# Side-chain changes in a nanobody against an ASCH domain-containing protein

The target was an ASCH domain-containing protein: METLPKFALSIRQPWAWCIVNLGKDIENRDWPTRFRGPVCIHASKGVTRDEYEDCLATVHAISRTRPFPQGGVFPERDELQRGGIVATAEIVNCVDSSSSPWFFGRYGFVLRNVQPVKFIPVKGALSFFEWRKNLVEAGP

The starting nanobody, numbered sequentially along its chain, was: QLQLVESGGGLVQAGGSMRLSCAASGSIINANMGWHRQAPGKQRELVAAIFNGLTYYDDSVKGRFTISRDNTKNTVYLQMNSLKVEDTAVYYCARRDFSGTGEKYWGQGTQVTVSS

A model of the two together, with the target as the first chain:
Amino acid sequence: METLPKFALSIRQPWAWCIVNLGKDIENRDWPTRFRGPVCIHASKGVTRDEYEDCLATVHAISRTRPFPQGGVFPERDELQRGGIVATAEIVNCVDSSSSPWFFGRYGFVLRNVQPVKFIPVKGALSFFEWRKNLVEAGP
Amino acid sequence: QLQLVESGGGLVQAGGSMRLSCAASGSIINANMGWHRQAPGKQRELVAAIFNGLTYYDDSVKGRFTISRDNTKNTVYLQMNSLKVEDTAVYYCARRDFSGTGEKYWGQGTQVTVSS
């Protein structure tokens, strides 16, 4: 925990899982950022059936042009880690155009060096946030 | 605030064709856009999507429906061929939500009725 980045970014599932497991290298947003450097990837608590099915349809379309490692099995909705930190990454750019098949927002935050971490329960927040202030199971 | 307005629906005979249009009030050049439909008494379902040069189709419409986009007009189309009675539904255009980015935007819908 002491060596983890200070700031986190909340990302809804299954999109956070795609970052960790399918090489999703763009986080799509309607707002730009000047944030650069290491960040914790926080998987949001909520996931609806509509969001899950939208992501699955997107993954299927991408898989036709870019094969995924291990022929991966897409997780069931109840198998997704939610409400905590699942990985670290590095934000290296914020773009308004990209050839990545994962880019479909107004802006894209370009991610590099994604590393899974042991799950840390954390309450999410908007934008980049100091995740240590939002720990769910803070000790005495 | 993105607004989406569908048009082109109506009554058509089985085996016929119809093209739906969805005009957006702002740029949709990169956006993941979709057509959904809701038949009476059923859940709304994704029919087709288009994003960044890629397309998706539900199995029930594959080979019959084609989604396309004209970025100069900020418009998404759904070409529907070989229509069946079971294609009868209200068709909604949507900008699909993709992470923690925000609001999913829906049009008001356009009725498509396929008569036998």

All structures and outcomes reported here were predicted by a structural model and, although plausible, have not been verified by experiment.

## Ser99Gly

Ser99, in the binder's CDR3, hydrogen-bonded to target Glu27. Replacing it with glycine gave a better predicted binder, which became the working design. Gly99 only grazed the target, but binder Asp97 gained hydrogen bonds to target Trp15 and Asp54, and the binder's Phe98 backbone gained one to target Asn28. Glycine's flexibility probably let its neighbours settle more favourably.

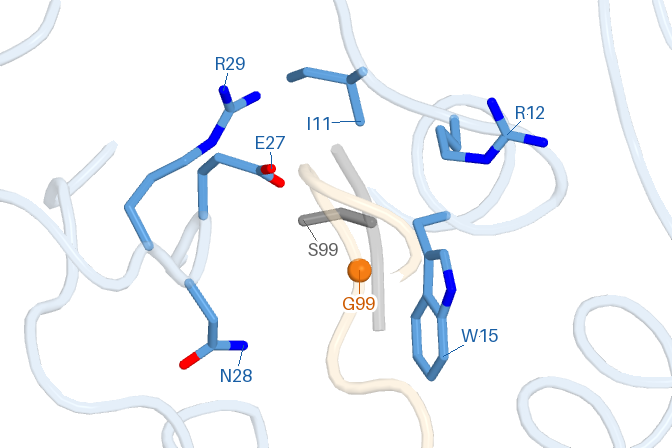
Ser99Gly near target Trp15, Glu27 and Asn28, with the old side chain gray, the new residue orange and target residues blue. The close-ups each come from a single predicted structure, whose polar contacts are dashed; some don't hold up in repeat predictions, and the text doesn't count them.

## Thr101Tyr

Thr101 in CDR3, which rested against target Arg29, was changed to tyrosine. Predicted affinity was lower. The ring lay against target Ser10 and Arg12 instead, and hydrogen bonds to target Asn28 and Phe103 disappeared, suggesting that accommodating it disturbed other contacts.

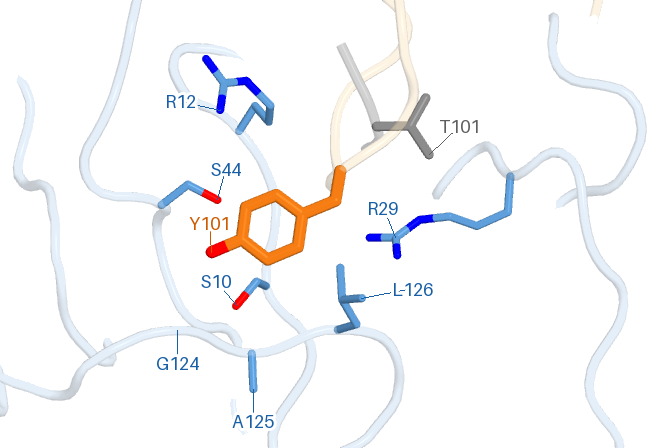
Thr101Tyr with target Ser10, Arg12 and Arg29.

## Arg96Ile

Isoleucine replaced CDR3 Arg96, which had engaged target Asp54 through packing, a salt bridge and a hydrogen bond to its backbone. The result was a predicted loss. Ile96 still touched Asp54, but a hydrocarbon side chain can supply neither polar interaction, which probably explained the cost.

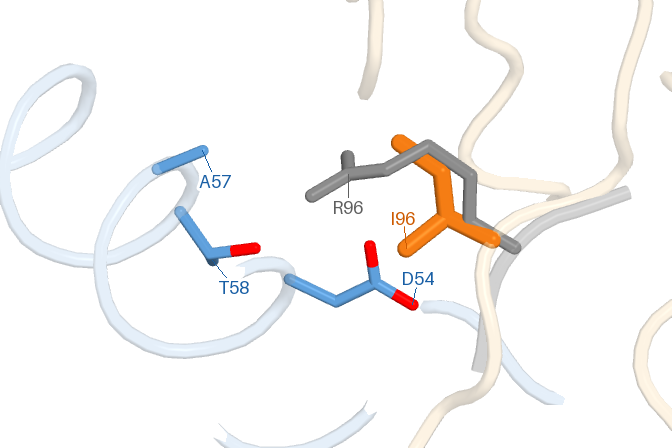
Arg96Ile with target Asp54, Ala57 and Thr58.

## Phe51Trp, Thr55Tyr, Tyr56Phe and Lys104His

This variant combined Phe51Trp, Thr55Tyr and Tyr56Phe in CDR2 with Lys104His in CDR3. Phe51 had contacted target Thr58, Ala61, Ile62 and Phe104, while Thr55 skimmed target Ala61 and Arg64. Tyr56 had lain against target Ala57, and Lys104 had formed a salt bridge with target Asp54.

The combination was a poorer predicted binder. Trp51 gained a hydrogen bond to the backbone of target Pro101 but lost Ile62, and His104 exchanged the salt bridge for a hydrogen bond. Either loss may have mattered, although no change was isolated.

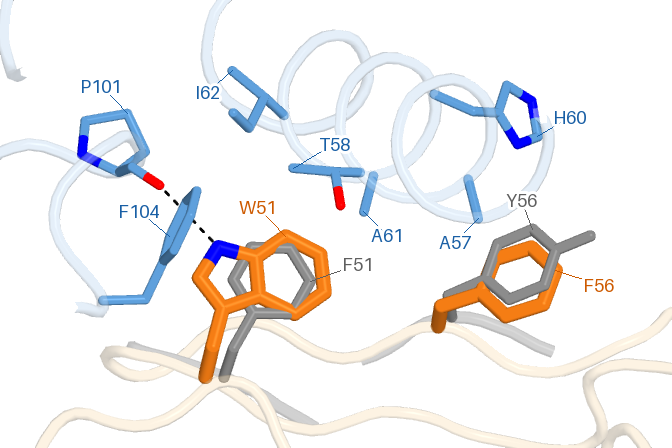
Phe51Trp and Tyr56Phe with target Ala57, Thr58, Ala61, Ile62 and Pro101.

## Arg96Phe

Binder Arg96, the charged partner of target Asp54, was next changed to phenylalanine. This was predicted to be deleterious. Like isoleucine, the ring touched Asp54 without pairing with its charge, so bulk appeared to be no substitute for the salt bridge.

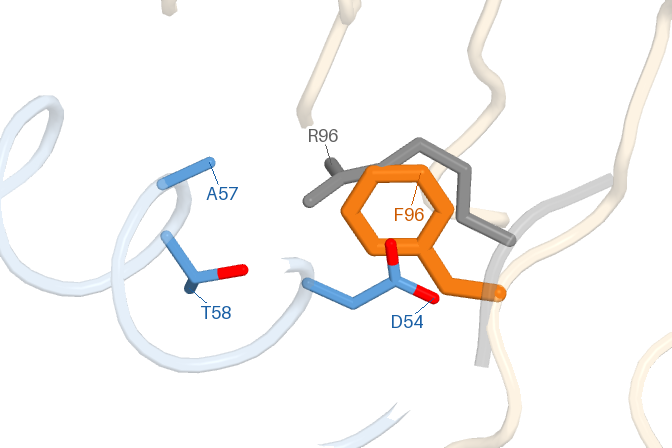
Arg96Phe with target Asp54, Ala57 and Thr58.

## Gly99Tyr

Tyrosine replaced binder Gly99, which had only brushed target Trp15, Glu27 and Asn28. Predicted affinity fell below that of the working design. Tyr99 reached target Asn28, Arg29, Asp30 and Gly105 and bonded to the Arg106 backbone, but binder Asp97 lost the hydrogen bonds it had gained with glycine. The loop's conformation seemed to matter more than added contact.

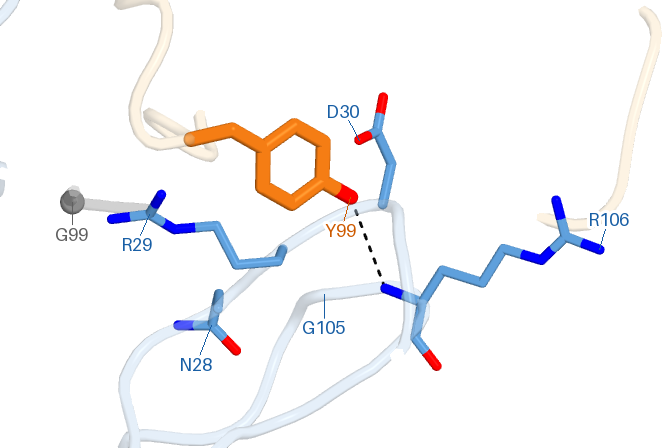
Gly99Tyr with target Asn28, Arg29, Asp30, Gly105 and Arg106, the old binder laid onto the new pose.

## Asn32Phe

Asn32 in CDR1, which lay against target Phe104, became phenylalanine. The change brought a predicted gain and joined Gly99 in the working design. Phe32 contacted both Asp54 and Phe104 of the target, and binder Arg96 added a salt bridge to target Glu51, although binder Arg95 lost its own to target Asp30. The ring probably filled the space between the target's helix and loop better than asparagine had.

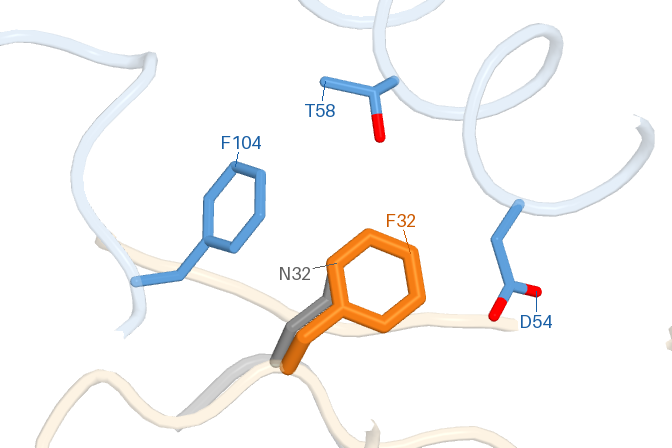
Asn32Phe with target Asp54, Thr58 and Phe104.

## Gly102Glu

Gly102 in CDR3, in light contact with target Arg12, Thr48 and Glu51, was changed to glutamate. A large predicted loss followed. The variant could not be placed reliably on the target, so its contacts were unknown. Glutamate may have crowded the site, been repelled by Glu51 or restricted the loop.

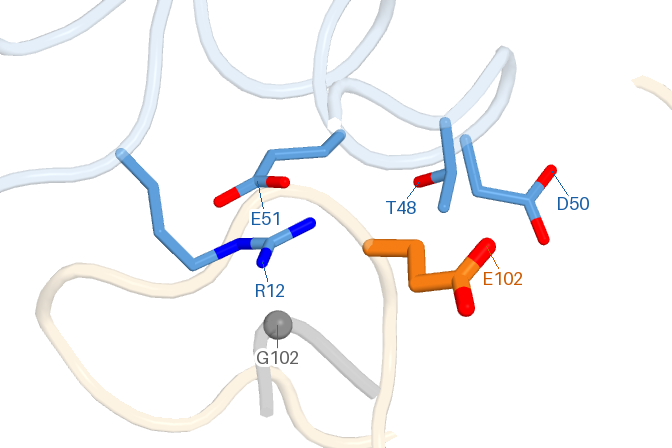
Gly102Glu laid onto the earlier design's pose, with target Arg12, Thr48, Asp50 and Glu51.

## Thr101Tyr in the presence of Phe32

Thr101Tyr was tried again, now that binder Thr101 made a backbone hydrogen bond to target Arg12. It was predicted to be neutral and was not kept. Tyr101 traded that bond for packing against target Leu126, perhaps an even exchange. The contrast with its earlier result showed that a change's predicted effect could depend on the surrounding design.

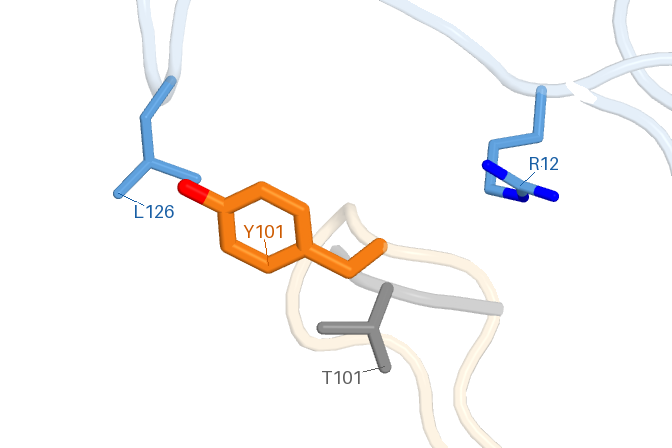
Thr101Tyr with target Arg12 and Leu126.

## Tyr56Phe, Arg96Tyr, Phe98Trp and Lys104His

Tyr56Phe, Arg96Tyr, Phe98Trp and Lys104His were introduced together. Tyr56 had touched target Ala57 and His60, Arg96 had paired with target Glu51 and Asp54, and Lys104 also with Asp54. Phe98 had nestled among target Asn28, Arg29, Phe104 and Gly105, its backbone bonded to Asp30.

The variant was a far poorer predicted binder, with no dependable binding geometry. Removing both positive charges from the acidic helix was a plausible cause, but it could not be separated from the other changes.

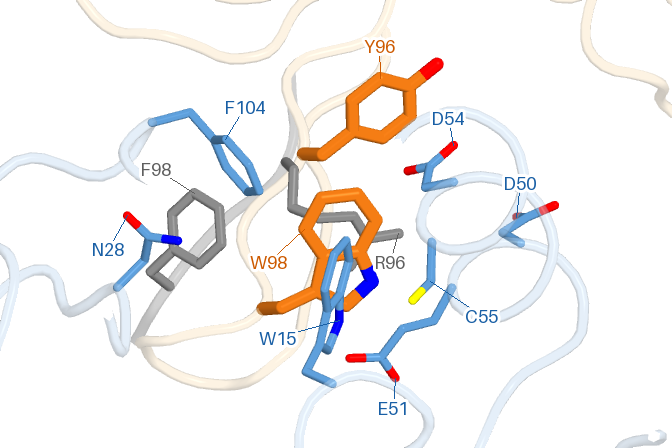
Phe98Trp and Arg96Tyr laid onto the earlier design's pose, with target Asn28, Glu51, Asp54 and Phe104.

## Ile29Lys, Asn30Tyr, Phe51Met and Thr101Tyr

Ile29Lys and Asn30Tyr in CDR1 accompanied Phe51Met and Thr101Tyr. Ile29 had made no lasting contact, and Asn30 had grazed target Phe103 and Phe104. Phe51 had rested on target Thr58, Ala61 and Phe104, while the Thr101 backbone bonded to target Arg12.

Predicted affinity was higher, and all four changes entered the working design. Tyr30 lay against target Ser97 and Phe103, Met51 kept target Thr58 and Ala61, and Tyr101 met target Leu126, while Lys29 remained unengaged. Binder Asn52 also gained a hydrogen bond to the backbone of target Ser98. Fuller coverage of that target loop may have helped, but no single change could be credited.

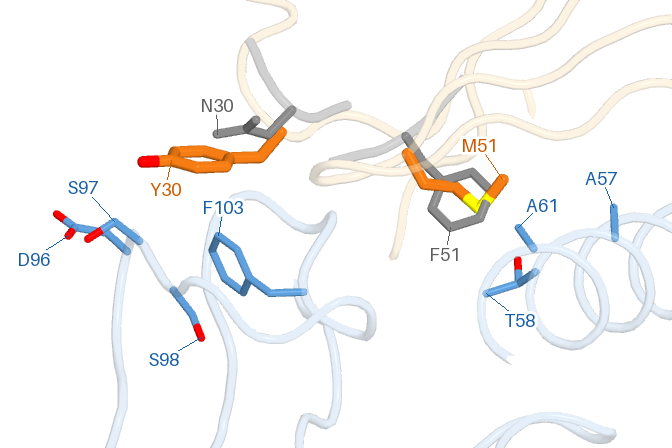
Phe51Met and Asn30Tyr with target Thr58, Ala61, Ser97 and Phe103.

## Asn52Leu, Phe98Trp, Gly100Asp and Gly102Asp

This variant carried Asn52Leu, Phe98Trp, Gly100Asp and Gly102Asp. Asn52 had hydrogen-bonded to the target backbone at Ser98, Ser100 and Phe103, and Phe98 had lain along target Asn28 to Asp30. Both glycines had lightly touched target Arg12.

The set was predicted to be strongly deleterious, and no trustworthy complex emerged. Leucine cannot make asparagine's side-chain hydrogen bonds, and the aspartates added bulk and charge near an acidic surface. Either could have contributed, as could the larger tryptophan.

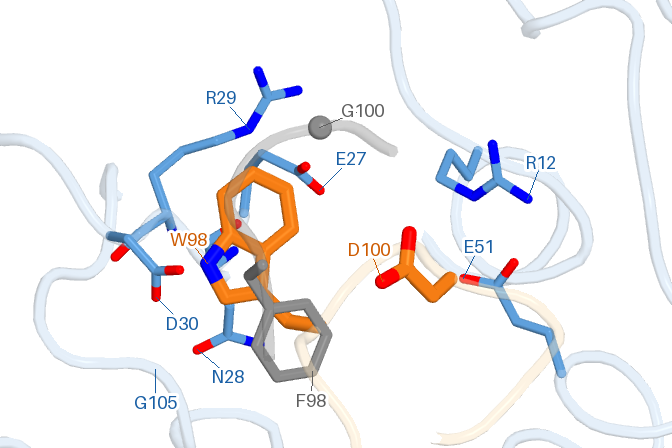
Phe98Trp and Gly100Asp laid onto the earlier design's pose, with target Arg12, Asn28, Arg29 and Asp30.

## Phe32Gly

Binder Phe32, in contact with target Asp54 and Phe104, was replaced by glycine. Predicted affinity was much lower. Gly32 scarcely reached Phe104, and binder Arg96 lost its salt bridges to target Asp50 and Glu51. Together with Asn32Phe, this suggested that the ring both filled space and helped position the arginine.

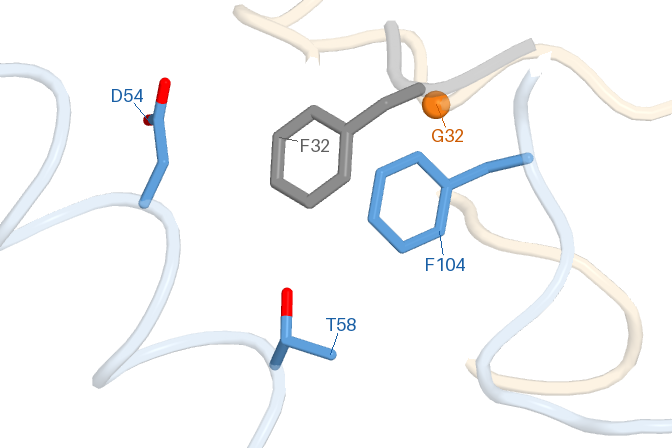
Phe32Gly with target Asp54, Thr58 and Phe104.

## Phe98Ile

Isoleucine replaced binder Phe98, which had contacted target Asn28, Arg29, Phe104 and Gly105 and bonded through its backbone to Asp30. The variant was a poorer predicted binder. Ile98 kept most of the packing but lost Arg29 and the bonds to Asp30, possibly because its β-branched side chain disfavoured the backbone geometry they required.

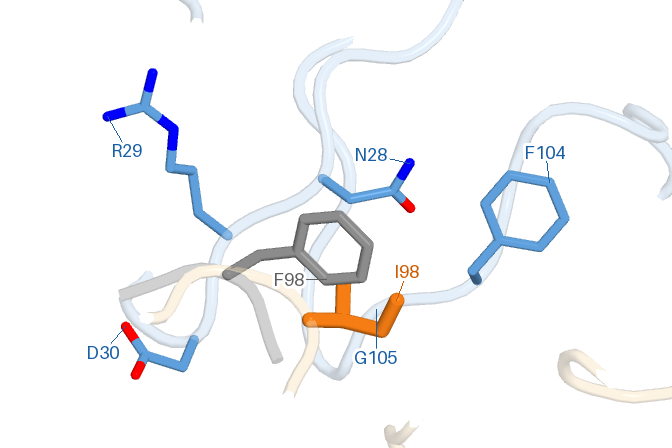
Phe98Ile with target Asn28, Arg29, Asp30, Phe104 and Gly105.

## Glu103Tyr

Glu103 in CDR3, which sat near the like charge of target Asp30, became tyrosine. The outcome was a predicted loss. Tyr103 found no stable partner, and the backbone of binder Phe98 and Gly99 lost its hydrogen bonds to Asp30. That disruption apparently outweighed any relief of repulsion.

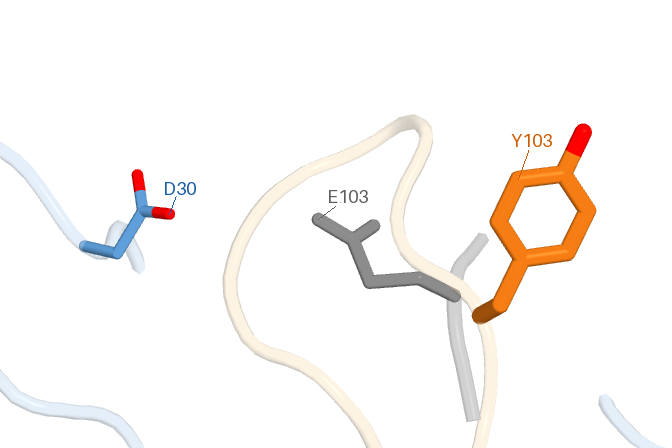
Glu103Tyr with target Asp30.

## Asp97Ser

Binder Asp97, another acid close to target Asp30, was changed to serine. Predicted affinity was essentially unchanged, and the working design kept aspartate. Ser97 made only glancing contact with Asp30, and the result suggested that the repulsion had cost little.

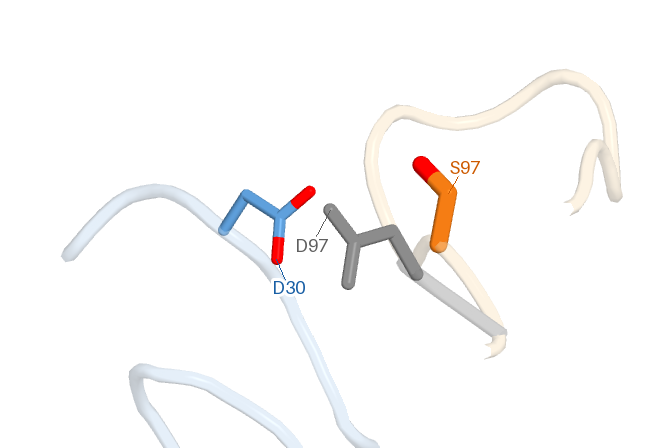
Asp97Ser with target Asp30.

## Phe98Asp

Aspartate replaced binder Phe98 in its site between target Asn28 to Asp30 and Phe104 to Gly105. The change was predicted to be neutral and was not adopted. Asp98 gave up most of the packing and approached the like charge of Asp30, but it paired backbone to backbone with target Arg29 and Asp30 and bonded to the Arg106 backbone. These bonds, which isoleucine lacked, probably compensated for the missing ring.

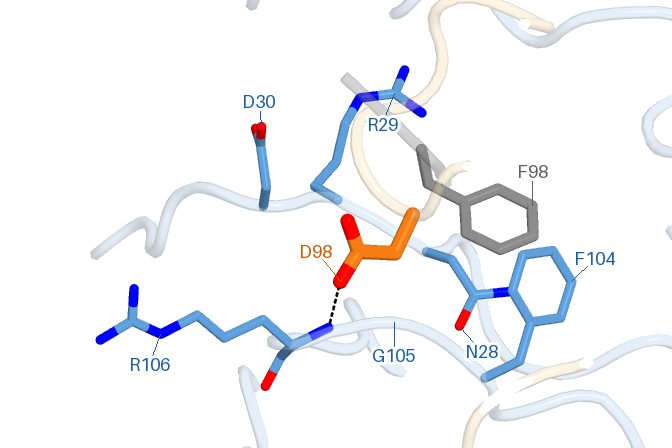
Phe98Asp with target Arg29, Asp30, Gly105 and Arg106.

## The design carrying Ile29Lys, Asn30Tyr, Asn32Phe, Phe51Met, Ser99Gly and Thr101Tyr

The best design overall carried these six changes. It was a far better predicted binder than the starting nanobody, and its interface was modelled with confidence.

Its sequence was: QLQLVESGGGLVQAGGSMRLSCAASGSIKYAFMGWHRQAPGKQRELVAAIMNGLTYYDDSVKGRFTISRDNTKNTVYLQMNSLKVEDTAVYYCARRDFGGYGEKYWGQGTQVTVSS

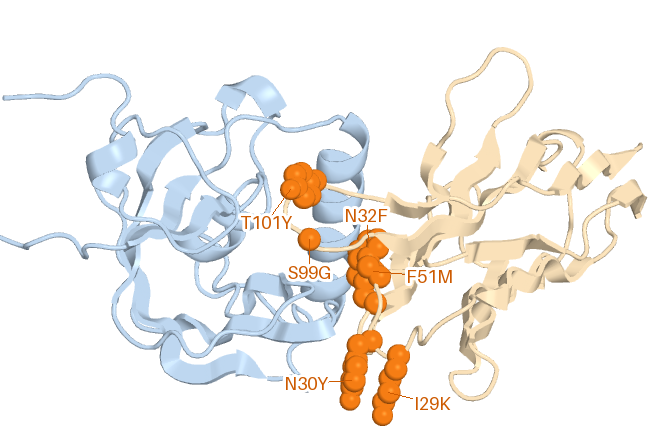
The final complex, with the target pale blue, the binder pale orange and side chains that differ from the start as orange spheres.

The predictions favoured positive side chains at binder positions 96 and 104, facing the target helix that bears Asp50, Glu51 and Asp54, and an aromatic ring at binder position 32 against target Asp54 and Phe104. In CDR3 they favoured glycine at 99 and a residue at 98 that preserved backbone bonding to target Asp30, as both phenylalanine and aspartate did. Binder Tyr30 and Asn52 engaged the target loop from Ser97 to Phe103, while binder Met51, Leu54 and Tyr56 supplied largely hydrophobic packing from target Ala57 to Ile62, although none of these was tested alone.

The predictions argued against hydrophobic replacements for binder Arg96, loss of the ring at 32, isoleucine at 98, bulk at 99, an acid at 102 and tyrosine at 103. Adding contacts or removing a nearby like charge brought no predicted benefit when the variant also gave up CDR3 hydrogen bonds without adequate compensation.